# Substitutions in a minibinder against a Lactobacillaceae head decoration protein

Target, the head decoration protein: MKKQIFGTHDILVDDYNATLIANMVDDPSATADADGQKYLMSGVLLTATKNALTSNNGAEALVPTTDATKAQGILRQDYNVAGGAVPASVIVAGTINLARMDETTRAMYTDDLITALKAVLPRVTVINRD

Starting binder, 83 residues: DDRRRRASDEQLALARLMRDYYARRMARGNVTDAALNNFANSFGQIERWLEENGDYSDELAAEYLLLRALFREFRRRYERQRQ

The two are predicted to dock like this:
Amino acid sequence: MKKQIFGTHDILVDDYNATLIANMVDDPSATADADGQKYLMSGVLLTATKNALTSNNGAEALVPTTDATKAQGILRQDYNVAGGAVPASVIVAGTINLARMDETTRAMYTDDLITALKAVLPRVTVINRD
Amino acid sequence: DDRRRRASDEQLALARLMRDYYARRMARGNVTDAALNNFANSFGQIERWLEENGDYSDELAAEYLLLRALFREFRRRYERQRQ
């Protein structure tokens, strides 16, 4: 059994000052890796056709986007979606720490992405502290 | 305080979504490595939150016990399938 890195990629600094939603997450357009796995990593931006924040439909999966203007939430922990959509905790407000992300996902957080993200998720704060 | 209650409600929402999802997978015999790992990750996050926050709602406490029982049975089913 392959194990995800448990607890090492929980990017939320503090639950107390956060707003989270529970929602299904998936990556249906992704190709599985050589081992047949499909990893969704914490820190990826998530979107859905219907706005997940207002539709009250946690069953419609949120999927990754590289377009920050479409972000509706941020994935809190890592998941394997090889078998399809899975339940997850999704960050809508709160402080995330880039130092807790895997390097590929962390590299996506350029100044331009962070600026664009502030426009659509204005209560998400991004820090980078060891 | 109100923020701790909100955090309890958010954990409760996740726990309920998980229990519905994983119970359905187990009932259909669809207990895979990936599903067990995903379940363990989210369940572990809830457990850590409960360990760090001793004053959480009775409703979350009850849902946690149900979710824990489901996780243990899900893992047991997974282990049997590998024999």

The binder met the target with two helices. Helix 1 ran from target Y16 past T19 and L20 to a largely nonpolar patch formed by A22, M24, V86, P87 and A88. Helix 2 lay along the more polar target loop from R76 to N80. All structures and binding effects here were computed, and none has been checked by experiment.

Each round changed the baseline, the best design up to that point. Substitutions always refer to binder residues.

## Round 1: R4Q + Q45E

Binder R4 grazed target Y16, while Q45 hydrogen-bonded to target R76 and lay against Q77. Predicted binding was essentially unchanged, and neither substitution was kept. E45 formed a salt bridge with target R76 and hydrogen bonds to Q77 and S89, while Q4 made no lasting contact. The new bonds brought no net benefit in this pairing.

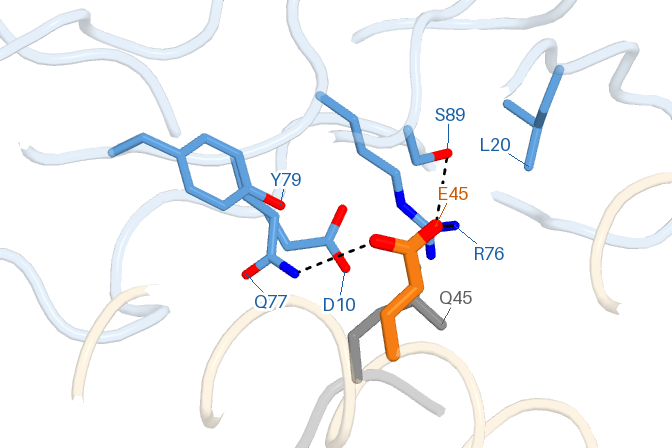
Q45E near target R76, Q77 and S89, with the old side chain gray, the new one orange and target residues blue. The close-ups each come from a single predicted structure, whose polar contacts are dashed; the text follows the consensus of the predictions, so the two can differ.

## Round 2: A34P + N38H

Binder A34 rested on target N80. N38 touched target Y79 and N80 and bonded to the N80 backbone. The variant scored far below the baseline and could not be placed reliably on the target. Proline may have distorted helix 2, or histidine may have fitted poorly in the asparagine's place.

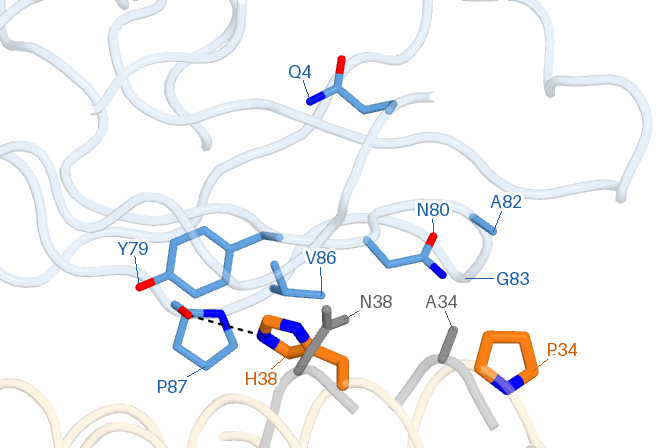
A34P + N38H near target Y79 and N80.

## Round 3: Y22D + A34L

Binder Y22 lay against target P87, and A34 against N80. The pair was predicted to bind worse. L34 reached target A82 as well, but D22 lost P87, and binder Q45 lost its bond to target R76. A short, charged side chain was probably a poor replacement for an aromatic ring beside proline.

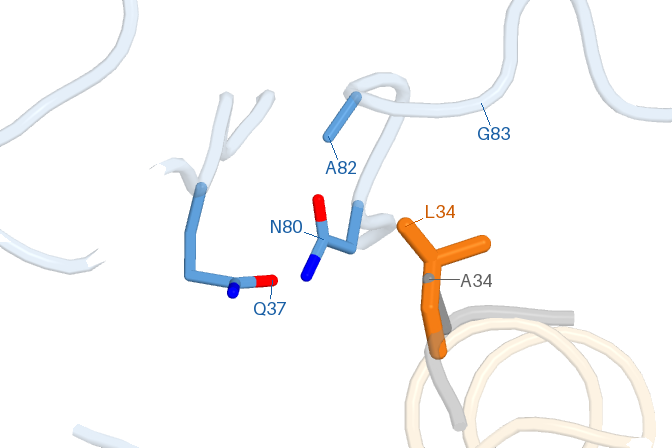
A34L near target N80 and A82.

## Round 4: A34V + N41D

Binder A34 touched target N80, and N41 hydrogen-bonded to Q77 and the D78 backbone. A large predicted loss followed. V34 added target A82, but D41 only brushed F6, and helix 2 lost its bonds to target Y79 and R76. Placing a carboxylate near the acidic target D78 may have contributed.

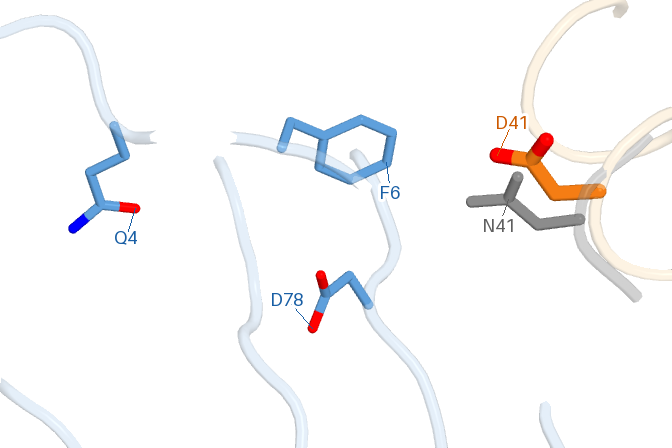
N41D near target F6 and D78.

## Round 5: A13V + D33N

Binder A13 skimmed target A22, and D33 had no regular partner. Predicted binding was sharply reduced. V13 pressed against target A22, while binder E10 shifted from target T19 toward I21 and A22. With N33 still out of contact, the larger valine may have displaced helix 1.

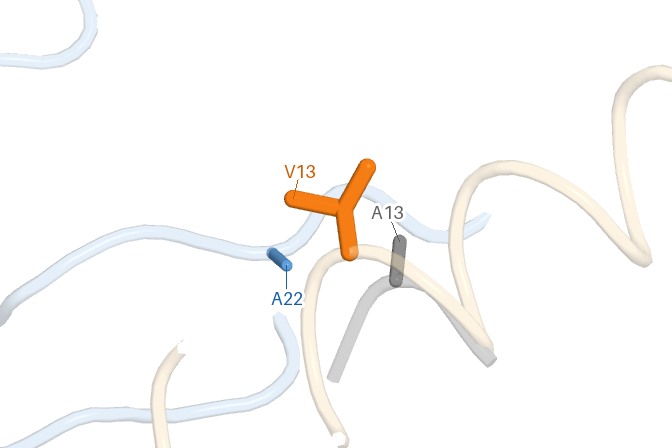
A13V beside target A22.

## Round 6: A7Y + N41S

Binder A7 made no lasting contact, whereas N41 bonded to target Q77 and D78. The design scored below the baseline. Y7 only grazed target Y16, and S41 kept the main-chain bond to Q77 but lost D78. Binder E10 also left target T19 and Q45 lost its R76 bond, so either helix could have been responsible.

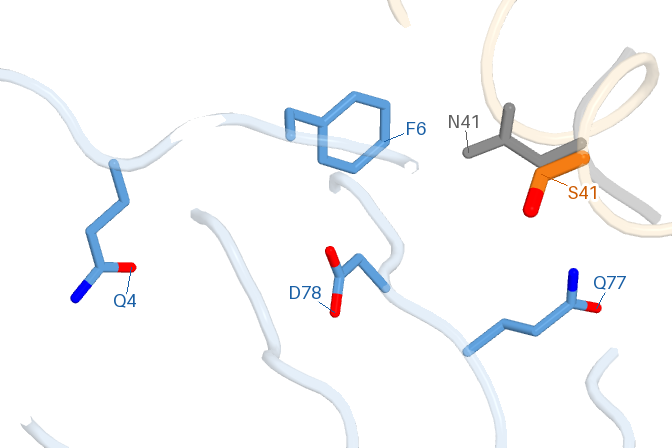
N41S near target Q77 and D78.

## Round 7: E10T + Q45H

Binder E10 lay across target T19 and L20 and bonded to the L20 backbone. Q45 bonded to target R76. The predicted loss was large. T10 held target L20 but not T19, and H45 touched only Q77. Helix 2 also lost bonds to target D78 and Y79, suggesting that both halves of the interface had loosened.

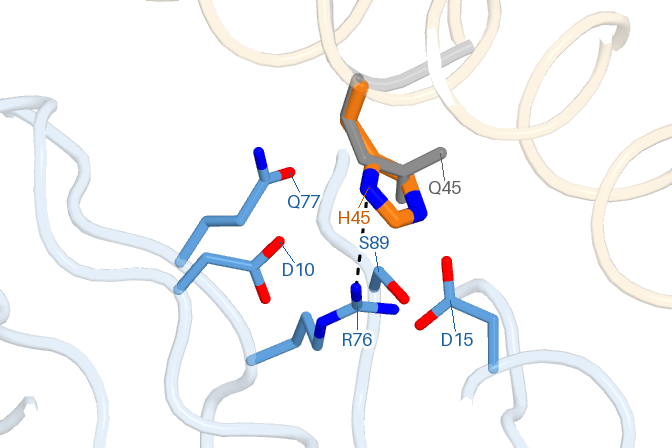
Q45H near target R76 and Q77.

## Round 8: L36Y + A40F

Neither binder L36 nor A40 consistently touched the target. The variant scored about level with the baseline and was not kept. Both new rings stayed out of contact, which probably explains their tolerance, although helix 2 lost bonds to target Q77 and Y79.

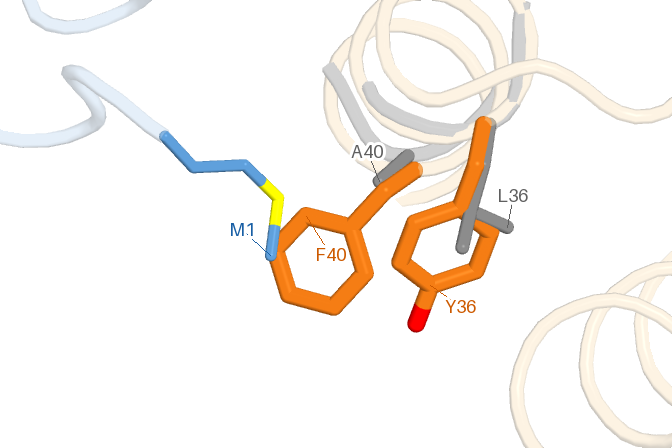
L36Y + A40F, shown with target M1.

## Round 9: R3V + Q45H

Binder R3 lay on target Y16 and bonded to N17, while Q45 bonded to R76. This design was predicted to bind far worse. V3 hardly reached target Y16, and H45 touched R76 and Q77 without a hydrogen bond. Losing polar anchors on both helices was a plausible cause.

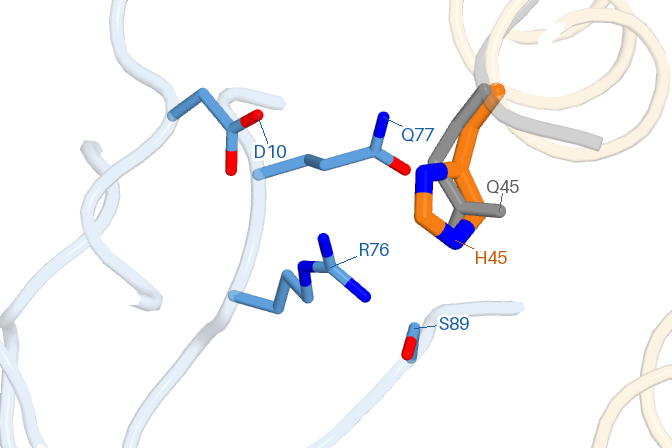
Q45H beside target R76, Q77 and S89.

## Round 10: M18L + Q81A

Binder M18 touched target P87, and Q81, in helix 3, had no target partner. Predicted binding hardly moved, and the baseline stayed. L18 preserved the P87 contact and A81 remained clear of the target, suggesting that leucine could do the methionine's nonpolar job.

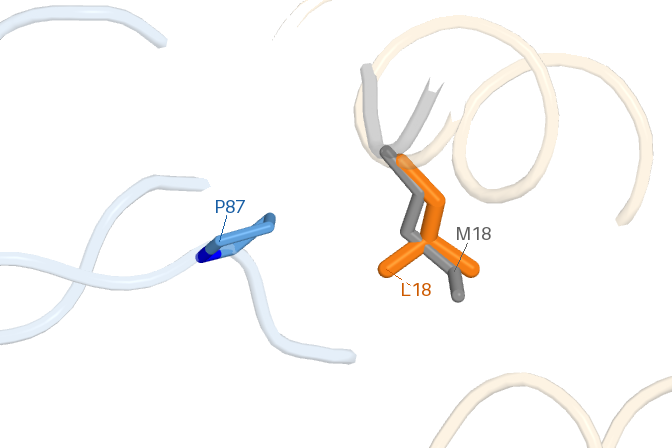
M18L beside target P87.

## Round 11: Y22L + R48E

Binder Y22 rested on target P87, and R48 lightly touched target D10. The result scored far below the baseline. L22 lost P87, as did binder L17, while E48 put a negative charge near target D10. Both weaker packing and charge repulsion could have mattered.

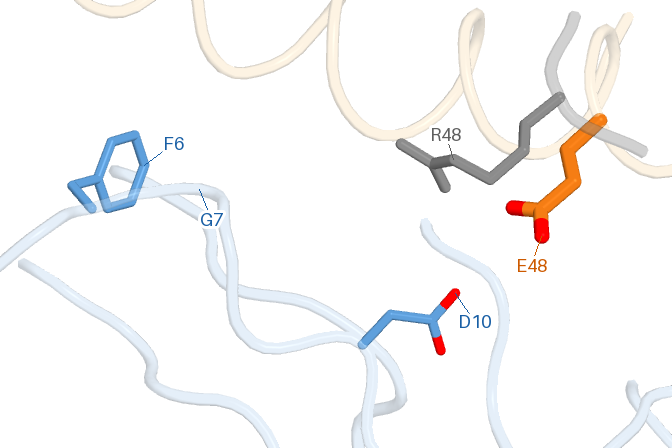
R48E near target D10.

## Round 12: M18Y + N41Q

Binder M18 contacted target P87, and N41 bonded to Q77 and D78. Predicted binding was reduced. Y18 still touched P87, but the longer Q41 bonded to the target G7 backbone instead of the loop. Contacts with target A88, M24 and Y79 were also lost, perhaps because the larger residues shifted the helices.

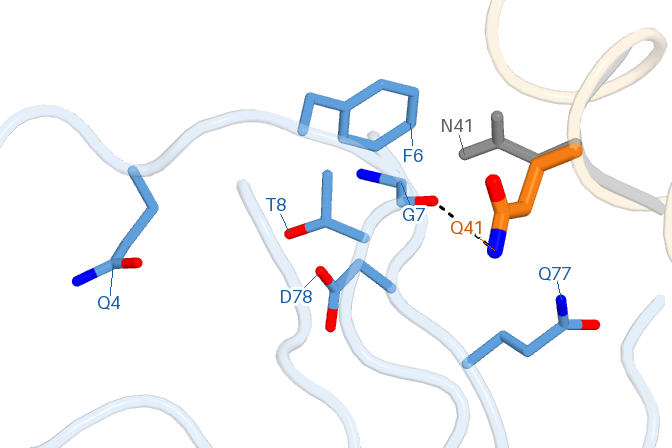
N41Q near target G7, Q77 and D78.

## Round 13: N41G + R48L

Binder N41 bonded to target Q77 and D78, and R48 grazed target D10. There was no clear predicted gain or loss, so neither substitution was kept. G41 only brushed target F6 and Q77, and L48 made no lasting contact. The bonds from N41 thus appeared dispensable, at least in this combination.

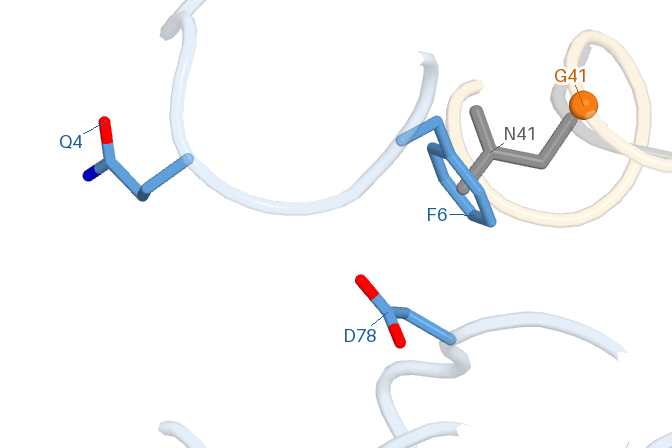
N41G near target F6 and D78.

## Round 14: A34L + R48Y

Binder A34 sat against target N80, and R48 lay at the edge of target D10. The pair was predicted to bind much worse. L34 again added target A82, Y48 found no partner, and helix 2 lost contacts with target Y79 and Q77. Every replacement of A34 had accompanied a predicted loss, hinting at limited room, though none was tested alone.

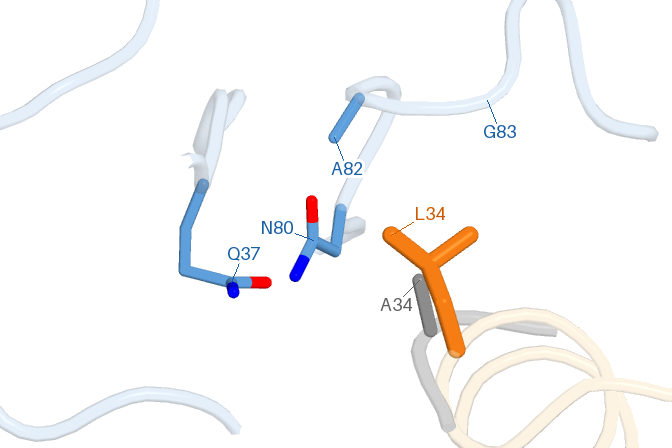
A34L beside target N80 and A82.

## Round 15: Q11H + Q45E

Binder Q11 made glancing contact with target D15 and R76, and Q45 bonded to R76. Predicted binding improved, and this design became the baseline. H11 hydrogen-bonded to target D15, while E45 formed a salt bridge with R76 and bonded to Q77. Since Q45E had been neutral alongside R4Q, H11 may have supplied the gain, the two may have cooperated, or R4Q may have masked a benefit earlier.

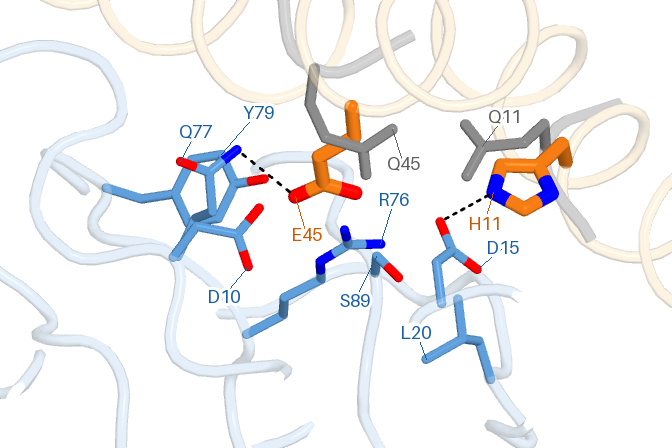
Q11H + Q45E near target D15, R76 and Q77.

## Round 16: N41T + W49F

In the new baseline, binder N41 touched target F6 and bonded to Q77 and D78, while W49 lay against target D15. The variant scored above that baseline, and both substitutions were carried forward. T41 kept the main-chain bond to Q77 and nestled against Q77 and Y79. F49 settled on target Y16, which binder R4 and A7 now also engaged. Closer packing at either site could explain the predicted gain.

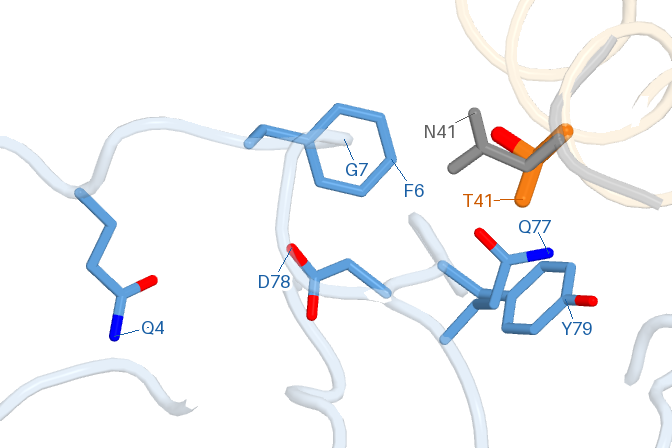
N41T near target Q77, D78 and Y79.

## Round 17: S42E + E45I

Binder S42 bonded to target Y79, and E45 paired with R76 and bonded to Q77 and S89. The outcome was a predicted loss. E42 touched target Y79 and P87, and I45 touched R76 and Q77, but those polar bonds were gone, as was the bond from binder H11 to target D15. Packing apparently could not replace them.

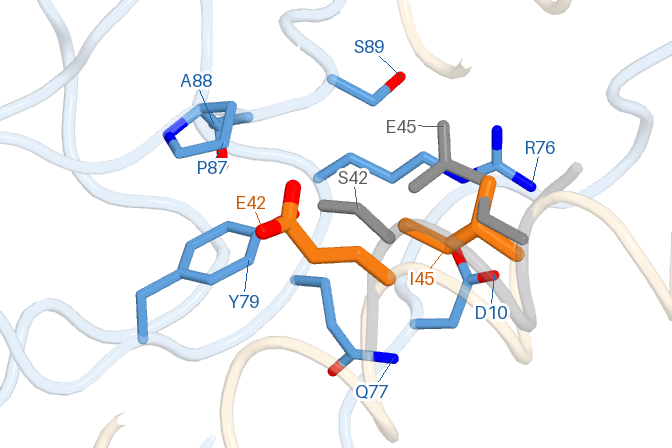
S42E + E45I near target R76, Q77, Y79 and P87.

## Round 18: L17F + F49V

Binder L17 lay among target A22, N23, M24 and P87, and F49 rested on Y16. The design was predicted to bind worse. F17 kept the leucine's contacts and added target G58. The smaller V49 left Y16, and binder R3 lost target Y16 and N17, so weakening at that end was a likely contributor.

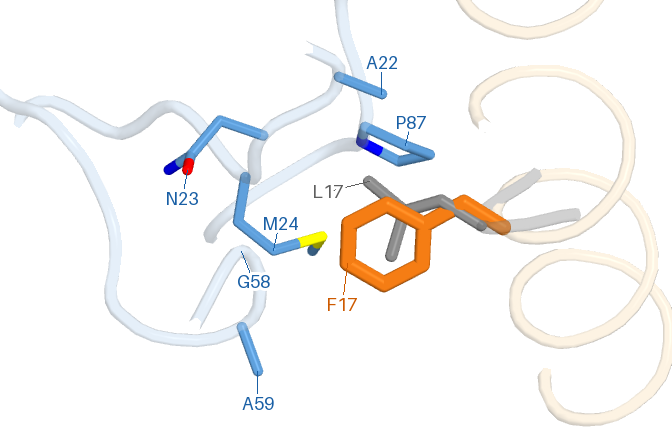
L17F near target A22, M24, G58 and P87.

## Round 19: N38W + T41F

Binder N38 contacted target Y79 and N80, and T41 contacted Q77 and Y79. The variant scored far below the baseline, and its position on the target was uncertain. Two large rings probably crowded the space between helix 2 and the loop.

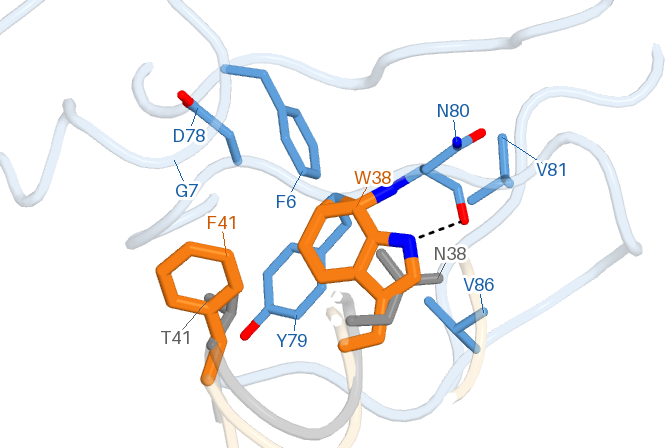
N38W + T41F near target D78, Y79 and N80.

## The final design

The best design came from round 16 and carried Q11H + N41T + Q45E + W49F. It was predicted to bind far better than the start, with a confidently modeled interface.

Final binder: DDRRRRASDEHLALARLMRDYYARRMARGNVTDAALNNFATSFGEIERFLEENGDYSDELAAEYLLLRALFREFRRRYERQRQ

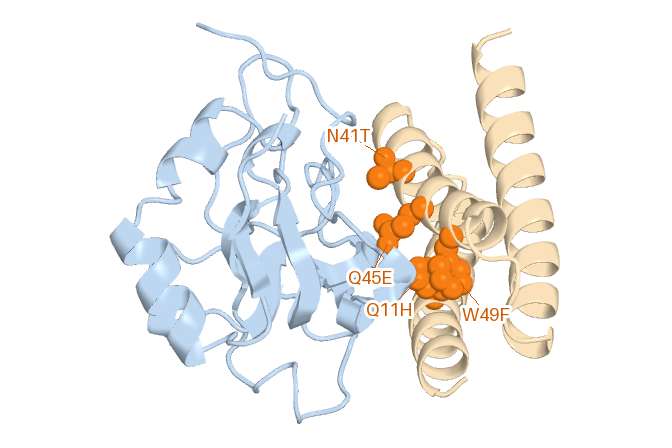
The final complex, with the target pale blue, the binder pale orange and the changed side chains as orange spheres.

## What the predictions favor

Because substitutions came in pairs, preferences at single positions are inferences. On helix 1, the predictions favor nonpolar cover of the target patch around A22, M24 and P87 by binder L14, L17, methionine or leucine at 18, and the rings of Y21 and Y22. They also favor the reach of binder R3 toward target Y16 and N17, of E10 toward T19 and L20, and a hydrogen-bonding histidine at 11 facing D15.

On helix 2, the favored side chains along the target loop are compact and mostly polar: binder A34 and N38 at target N80, T41 at Q77 and Y79, and S42 bonded to Y79. Glutamate at binder 45 complements target R76, and phenylalanine at 49 suits target Y16.

The predictions argue against added bulk at binder 13, 34, 38 and 41, histidine or isoleucine at 45, and loss of the ring at 22 or 49. They also discourage acidic residues at 41 and 48, near target D78 and D10.